# Nanobody substitutions against a Sphingomonadales urease

The target is urease from Sphingomonadales, possibly a single domain of it.

Target sequence: MIVTALTLLFAAQAAALGEDYPPCDQEKADQGIQSAMNICAYNDYRKADADLNATWKKAAANAKAIDADADTSQFAELLASQRAWLAYRDAQCELETNRYLGGSIMPLVRANCLESMTEKRTAELNKYLEFPN

Starting nanobody, numbered sequentially along the chain: QVQLQESGGGVVGPGGSLRLACAFSGRTSSRLFLAWFRQTPGEERDFVAAILWRGNSASYGDFVEGRFTITRDNAKNTVNLQMNFLKPEDTADYYCAALEFIRGKPLTFYWGQGTQVTVSS

Predicted complex (target, then binder):
């Protein structure tokens, strides 16, 4: 009963993080069906997360190459920056979600916050990659 | 820009009812919610209810416990909050808000000026 509900919640979250992924039905989301709006917003976040991860791989490789060619610690500094950003993103989005809404709209608010902050970070990492050698 | 104007606040006894209204004007989008929040002095604003402007999605804060109903009238550009079985702890300033969700942007709020609800024995 309670254990079954918690198990289903964890399984759904795990699937959303890496494997099975409900498709966004944009027509239903535009009609205001809450579950469709939540799914489509989470889809937007997953896309932003994948883009960030791809950009991160390039930034990390760039920093490691610089460190290998010079006596520097760019990768360590970049990694520390990324870890601080991730902690900040998650804390900020939880603050935004809990402070003002507290209802069944919360998954939409959370996904929107995560997506927007993640897209901004990707832009910041691209700027790092544009630095001259 | 969205402009919001609340009305319908007042004083009622415990167990009574009130109907709040919020008139809004300005540009609408497919991801616009109209919402009610409430605030007591010295505290943060609490979520009461939200409704999607172009759909049937409604959301309620846990403390509502089925006592309040949010509805909209698209022809009049209004959102209403029917409040039943009011308790003294429902005493607060009630604010209408518009929540705009734009892909890739932080959530944007537009706030009304508030209307007072007082539940006293």

All structures and binding effects here are model predictions, and experiments might show otherwise.

## Candidate 1: F33M/A50L

The binder's F33, in CDR1, rests against target M37, I105 and L108, while A50 in CDR2 grazes I105. The pair is predicted to impair binding, so the starting design remains the incumbent. No reliable pose emerges; flexible methionine may cover this hydrophobic patch poorly, or leucine may crowd it.

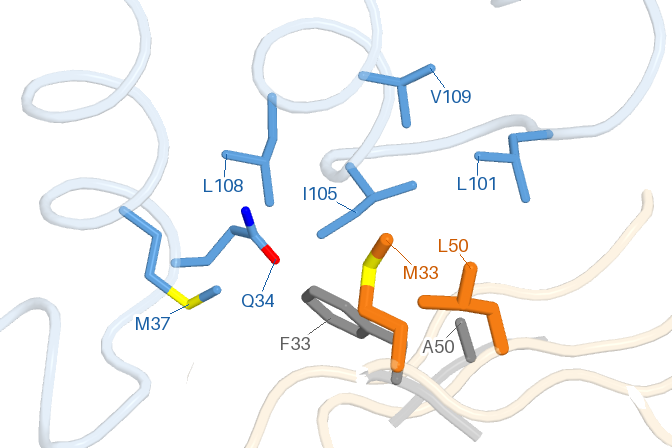
F33M/A50L near target M37, I105 and L108, with old side chains gray, new ones orange and target residues blue. These views use one predicted model apiece and draw its polar contacts as dashes; the discussion ignores those that don't recur across predictions.

## Candidate 2: S57T/I102N

In CDR2, S57 hydrogen-bonds to target Q34; in CDR3, I102 brushes target N112. This candidate underperforms in silico. Its placement is uncertain, leaving open whether threonine's extra methyl or asparagine's polarity is responsible.

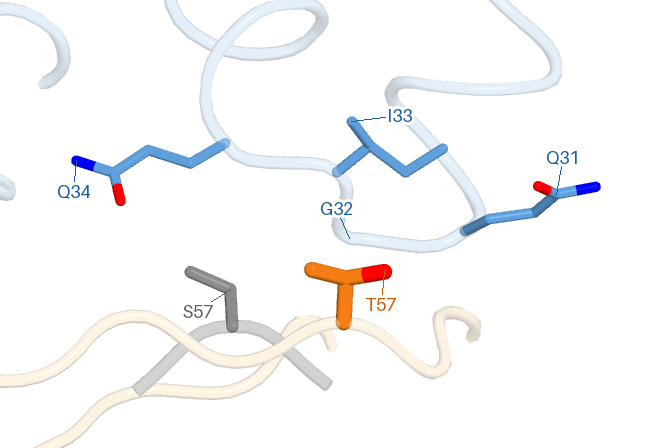
S57T beside target G32 and Q34.

## Candidate 3: F33G/A50P

These substitutions replace the ring lying on target M37, I105 and L108 and the alanine at the edge of I105. The result is computed to be unfavorable. The complex is unresolved, but glycine plausibly leaves a cavity, and proline could distort the binder's strand.

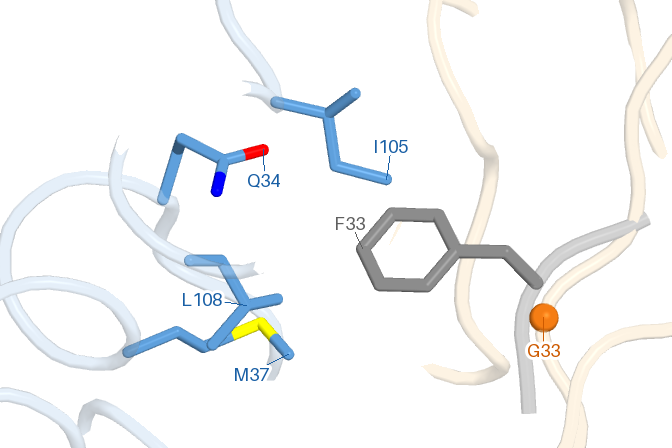
F33G laid onto the incumbent's pose, near target M37, I105 and L108.

## Candidate 4: I102S/R103Y

The binder's I102 skims target N112, and R103 forms a salt bridge with target D44, close to the like-charged K47. The variant is expected to be a weaker binder. It has no dependable pose, though losing the charge that pairs with D44 is a possible cause.

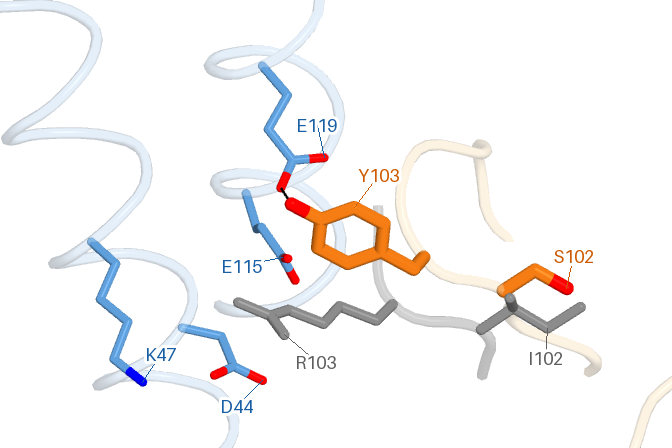
I102S/R103Y with target D44, K47, E115 and E119.

## Candidate 5: L99I/I102Y/L107S

Within CDR3, L99 has no steady partner, I102 lightly meets target N112, and L107 sits against target V109. The combination underperforms in silico and cannot be placed reliably. Serine may give up useful hydrophobic contact, but its effect is not isolated.

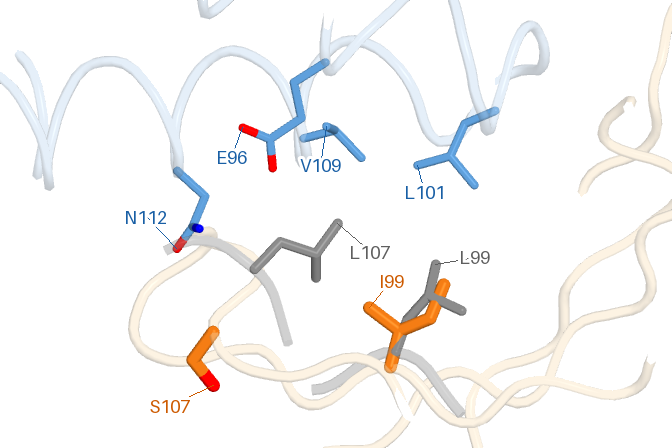
L99I and L107S laid onto the incumbent's pose, near target V109 and N112.

## Candidate 6: G104K/K105W

The binder's G104 and K105 hydrogen-bond through their backbones to target E115 and N112, respectively. Replacing both is predicted to impair binding. New contacts are uncertain; bulkier side chains might disfavor the loop shape that presents those backbone groups.

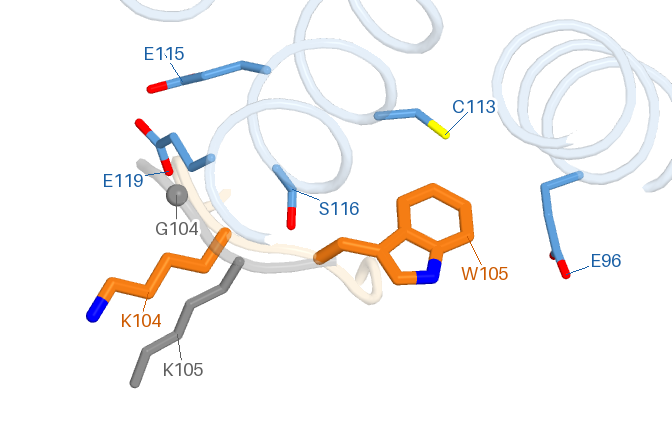
G104K/K105W near target E115, S116 and E119.

## Candidate 7: F101P/F109P

In CDR3, F101 nestles among target I105, L108, V109 and N112, and F109 leans on target Y100. The prolines are computed to be unfavorable, with no trustworthy complex. Removing both rings while constraining the backbone probably costs packing and loop shape together.

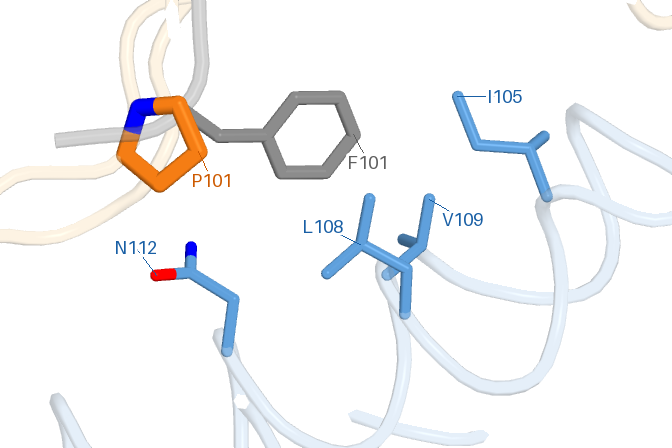
F101P among target I105, L108, V109 and N112.

## Candidate 8: R31Y/F101L

R31 in CDR1 just reaches target D44, while F101 covers the patch around target L108 and V109. A weaker binder is expected. The pose is unsettled, so it is only an inference that leucine, although hydrophobic, fills the site less well than a ring.

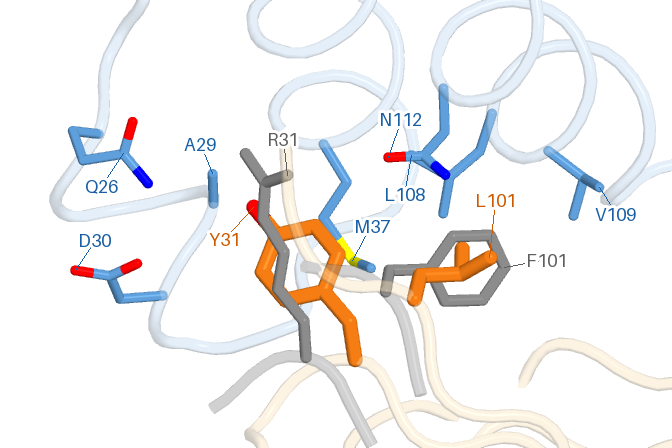
R31Y/F101L with target D30, M37, L108 and V109.

## Candidate 9: N56S/L107F

N56 in CDR2 grazes target Q31 and G32, and the binder's L107 contacts target V109. This pair underperforms in silico. No clear arrangement is found; phenylalanine may be too bulky here, though N56S could also contribute.

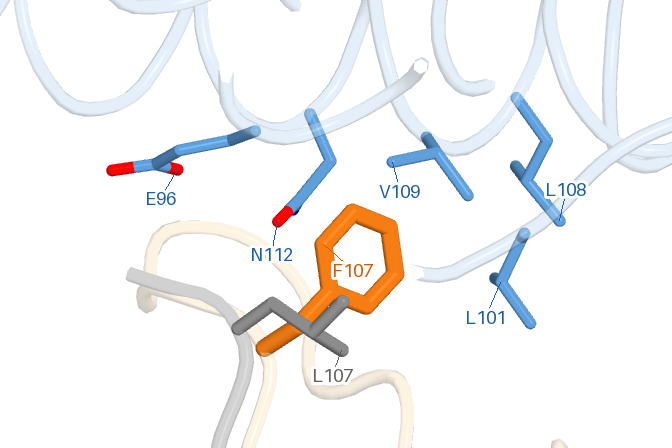
L107F near target L101, V109 and N112.

## Candidate 10: S57T/A58T/L107D

The binder's S57 bonds to target Q34, A58 brushes target S104, and L107 lies against target V109. The set is predicted to impair binding and yields no credible pose. Burying aspartate's charge against valine is a plausible penalty.

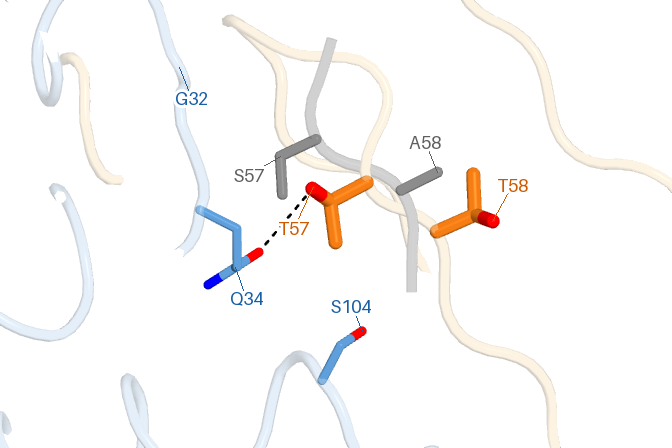
S57T and A58T beside target G32, Q34 and S104.

## Candidate 11: L52F/S59N

In CDR2, L52 rests on target G32 and M37, while S59 hydrogen-bonds to target S104 and the backbones of S104 and I105. The pair is predicted to improve binding greatly and becomes the incumbent.

F52 keeps leucine's partners. N59 fits against target G103, S104 and I105, retaining the bond to the I105 backbone. A flat ring may cover the exposed glycine and neighboring methionine more fully, while the longer amide spreads along the target loop. Either substitution, or both, could explain the gain.

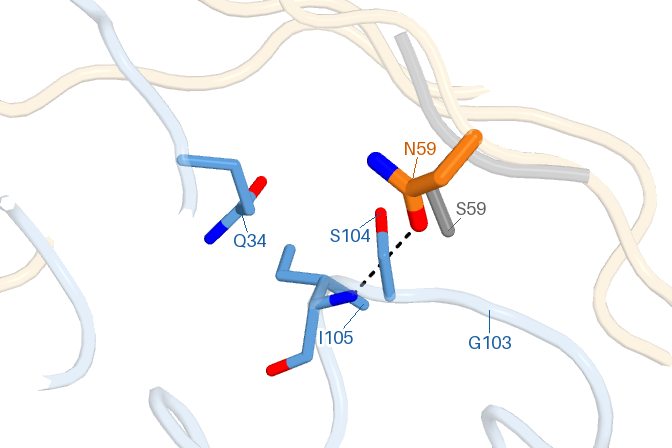
S59N with target G103, S104 and I105.

## Candidate 12: L34M/P106G

L34 in CDR1 makes no lasting target contact, and P106 in CDR3 skims target N112 and S116. The pair is computed to be strongly unfavorable, and the pose becomes uncertain. Such sparse contacts do not explain the loss; altered packing inside the nanobody is one possibility.

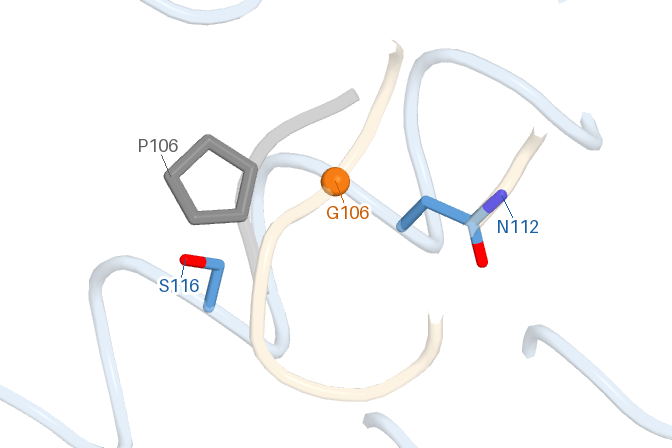
P106G beside target N112 and S116.

## Candidate 13: F52N/N59S

The binder's F52 covers target G32 and M37, and N59 lies along target G103 to I105. This candidate underperforms the incumbent in silico. N52 touches G32 and bonds to its backbone but loses M37; S59 touches G103 and bonds to S104 and the I105 backbone. Elsewhere, binder R54 gains target Q31 and F109 leaves target Y100. The polar contacts apparently do not repay the lost nonpolar packing.

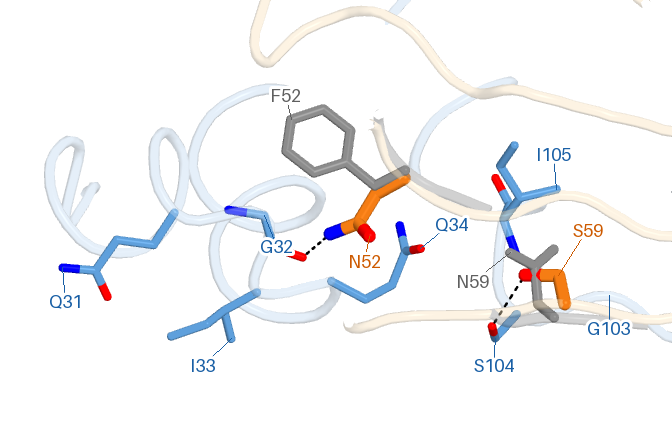
F52N/N59S near target G32, G103, S104 and I105.

## Candidate 14: S57N/F101S/I102L

The binder's S57 bonds to target Q34, F101 fills the patch around target L108, and I102 grazes target N112. A much weaker binder is expected. With no reliable structure, the leading suspect is the exchange of a large ring for small, polar serine.

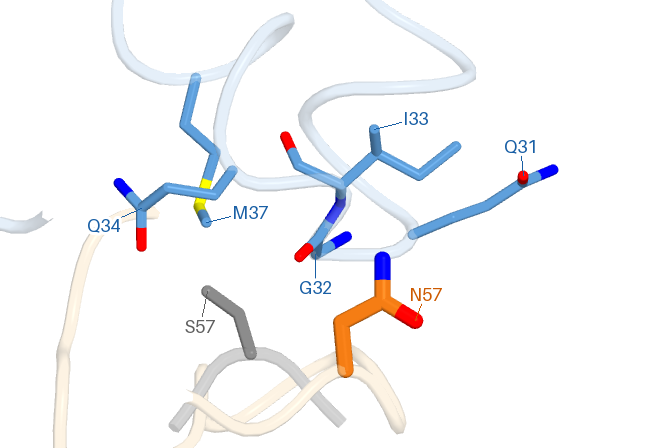
S57N near target G32, Q34 and M37.

## Candidate 15: L99F/P106A

In the incumbent, L99 now contacts target Y100, while P106 brushes target N112 and S116. The change is computed to be unfavorable. F99 meets target I105 instead, A106 grazes only S116, and binder F109 loses Y100. Binder R103 trades its salt bridge with target D44 for bridges with E115 and E119. Uncovering Y100 may outweigh these new charge pairs.

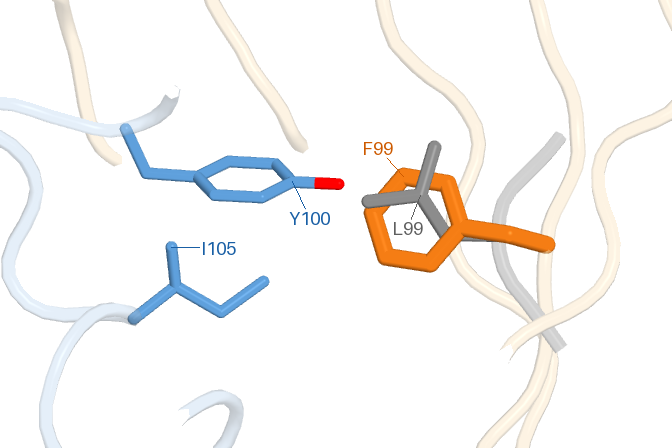
L99F with target Y100 and I105.

## Candidate 16: A58P/P106G/F109H

The binder's A58 lightly meets target S104, P106 skims target N112 and S116, and F109 leans on target Y100. The set outperforms in silico and is carried forward.

H109 hydrogen-bonds to Y100, P58 has no steady contact, and G106 stays peripheral. Binder L107 gains Y100, S57 switches from target Q34 to the G32 backbone, and K105 loses its bond to N112. Histidine may suit tyrosine's polar side while leucine covers its ring, but no substitution is isolated. P106G is evidently tolerated here, which suggests L34M or the surrounding sequence lies behind candidate 12's loss.

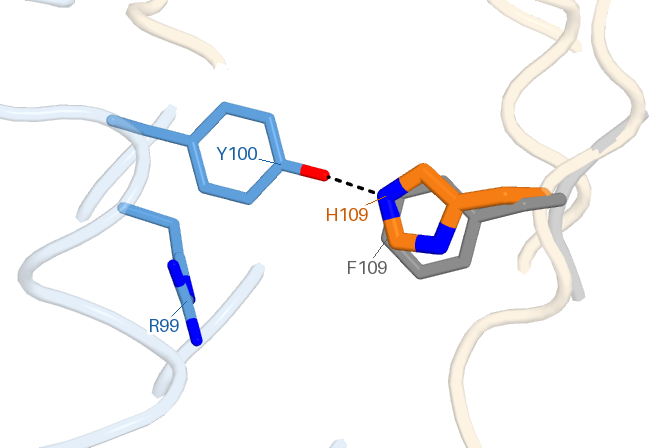
F109H beside target R99 and Y100.

## Candidate 17: W53G/R103K

W53 in CDR2 has no stable target partner, and the binder's R103 by now only grazes target D44, E115 and E119. The variant is expected to be a stronger binder and becomes the incumbent. K103 settles against D44 in a salt bridge, while G53 still lacks a steady contact. The shorter lysine may position its charge better, though removing tryptophan could help indirectly.

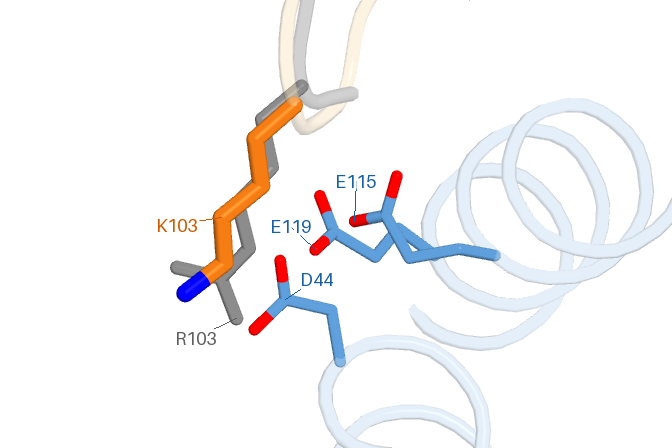
R103K with target D44, E115 and E119.

## Candidate 18: R31M/F101V

The binder's R31 now forms a salt bridge with target D30, and F101 still contacts target I105, L108, V109 and N112. The pair is predicted to impair binding severely. No convincing pose remains; methionine cannot supply the charge, and valine is probably too small to span the patch.

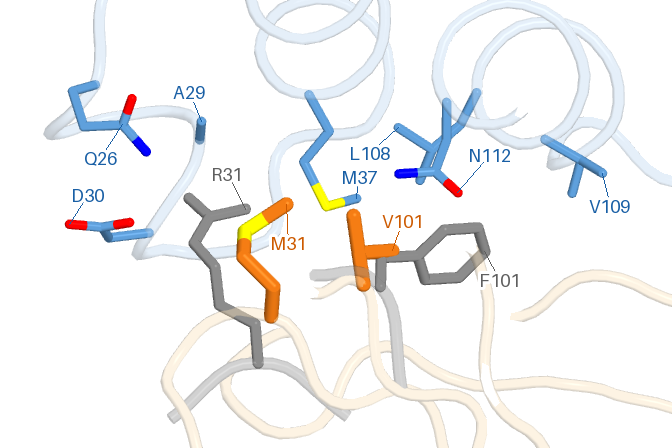
R31M/F101V near target D30, L108, V109 and N112.

## The resulting design

The best design is candidate 17, which carries L52F/W53G/A58P/S59N/R103K/P106G/F109H and far outperforms the start in silico.

Final sequence: QVQLQESGGGVVGPGGSLRLACAFSGRTSSRLFLAWFRQTPGEERDFVAAIFGRGNSPNYGDFVEGRFTITRDNAKNTVNLQMNFLKPEDTADYYCAALEFIKGKGLTHYWGQGTQVTVSS

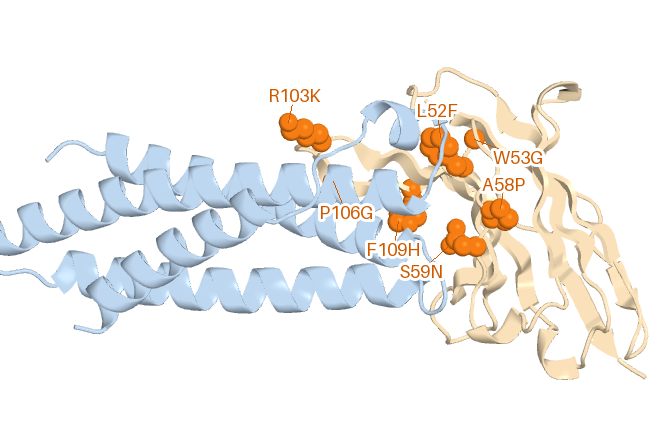
The final complex, with the target pale blue, the binder pale orange and side chains that differ from the start as orange spheres.

## What this target wants from a binder

The predictions favor an aromatic center: binder F33 and F101 over the hydrophobic surface of target M37, I105, L108 and V109, with F52 covering target G32 and M37. Target Y100 is a further anchor, surrounded by framework F37 and F47 and CDR3 L99 and L107, and hydrogen-bonded by H109.

Around this center, they favor positive side chains at binder positions 31 and 103, facing target D30 and D44, and asparagine at 59 along target G103 to I105. Polar R54 and S57 reach the target backbone at D30 and G32, while the binder's backbone at G104 and L107 bonds to target E115 and N112.

They argue against removing the rings at binder positions 33, 52 and 101, making 107 polar or bulkier, enlarging 99 or 104, and neutralizing 31 or 103. Every candidate combines substitutions, so each single-position preference remains an inference.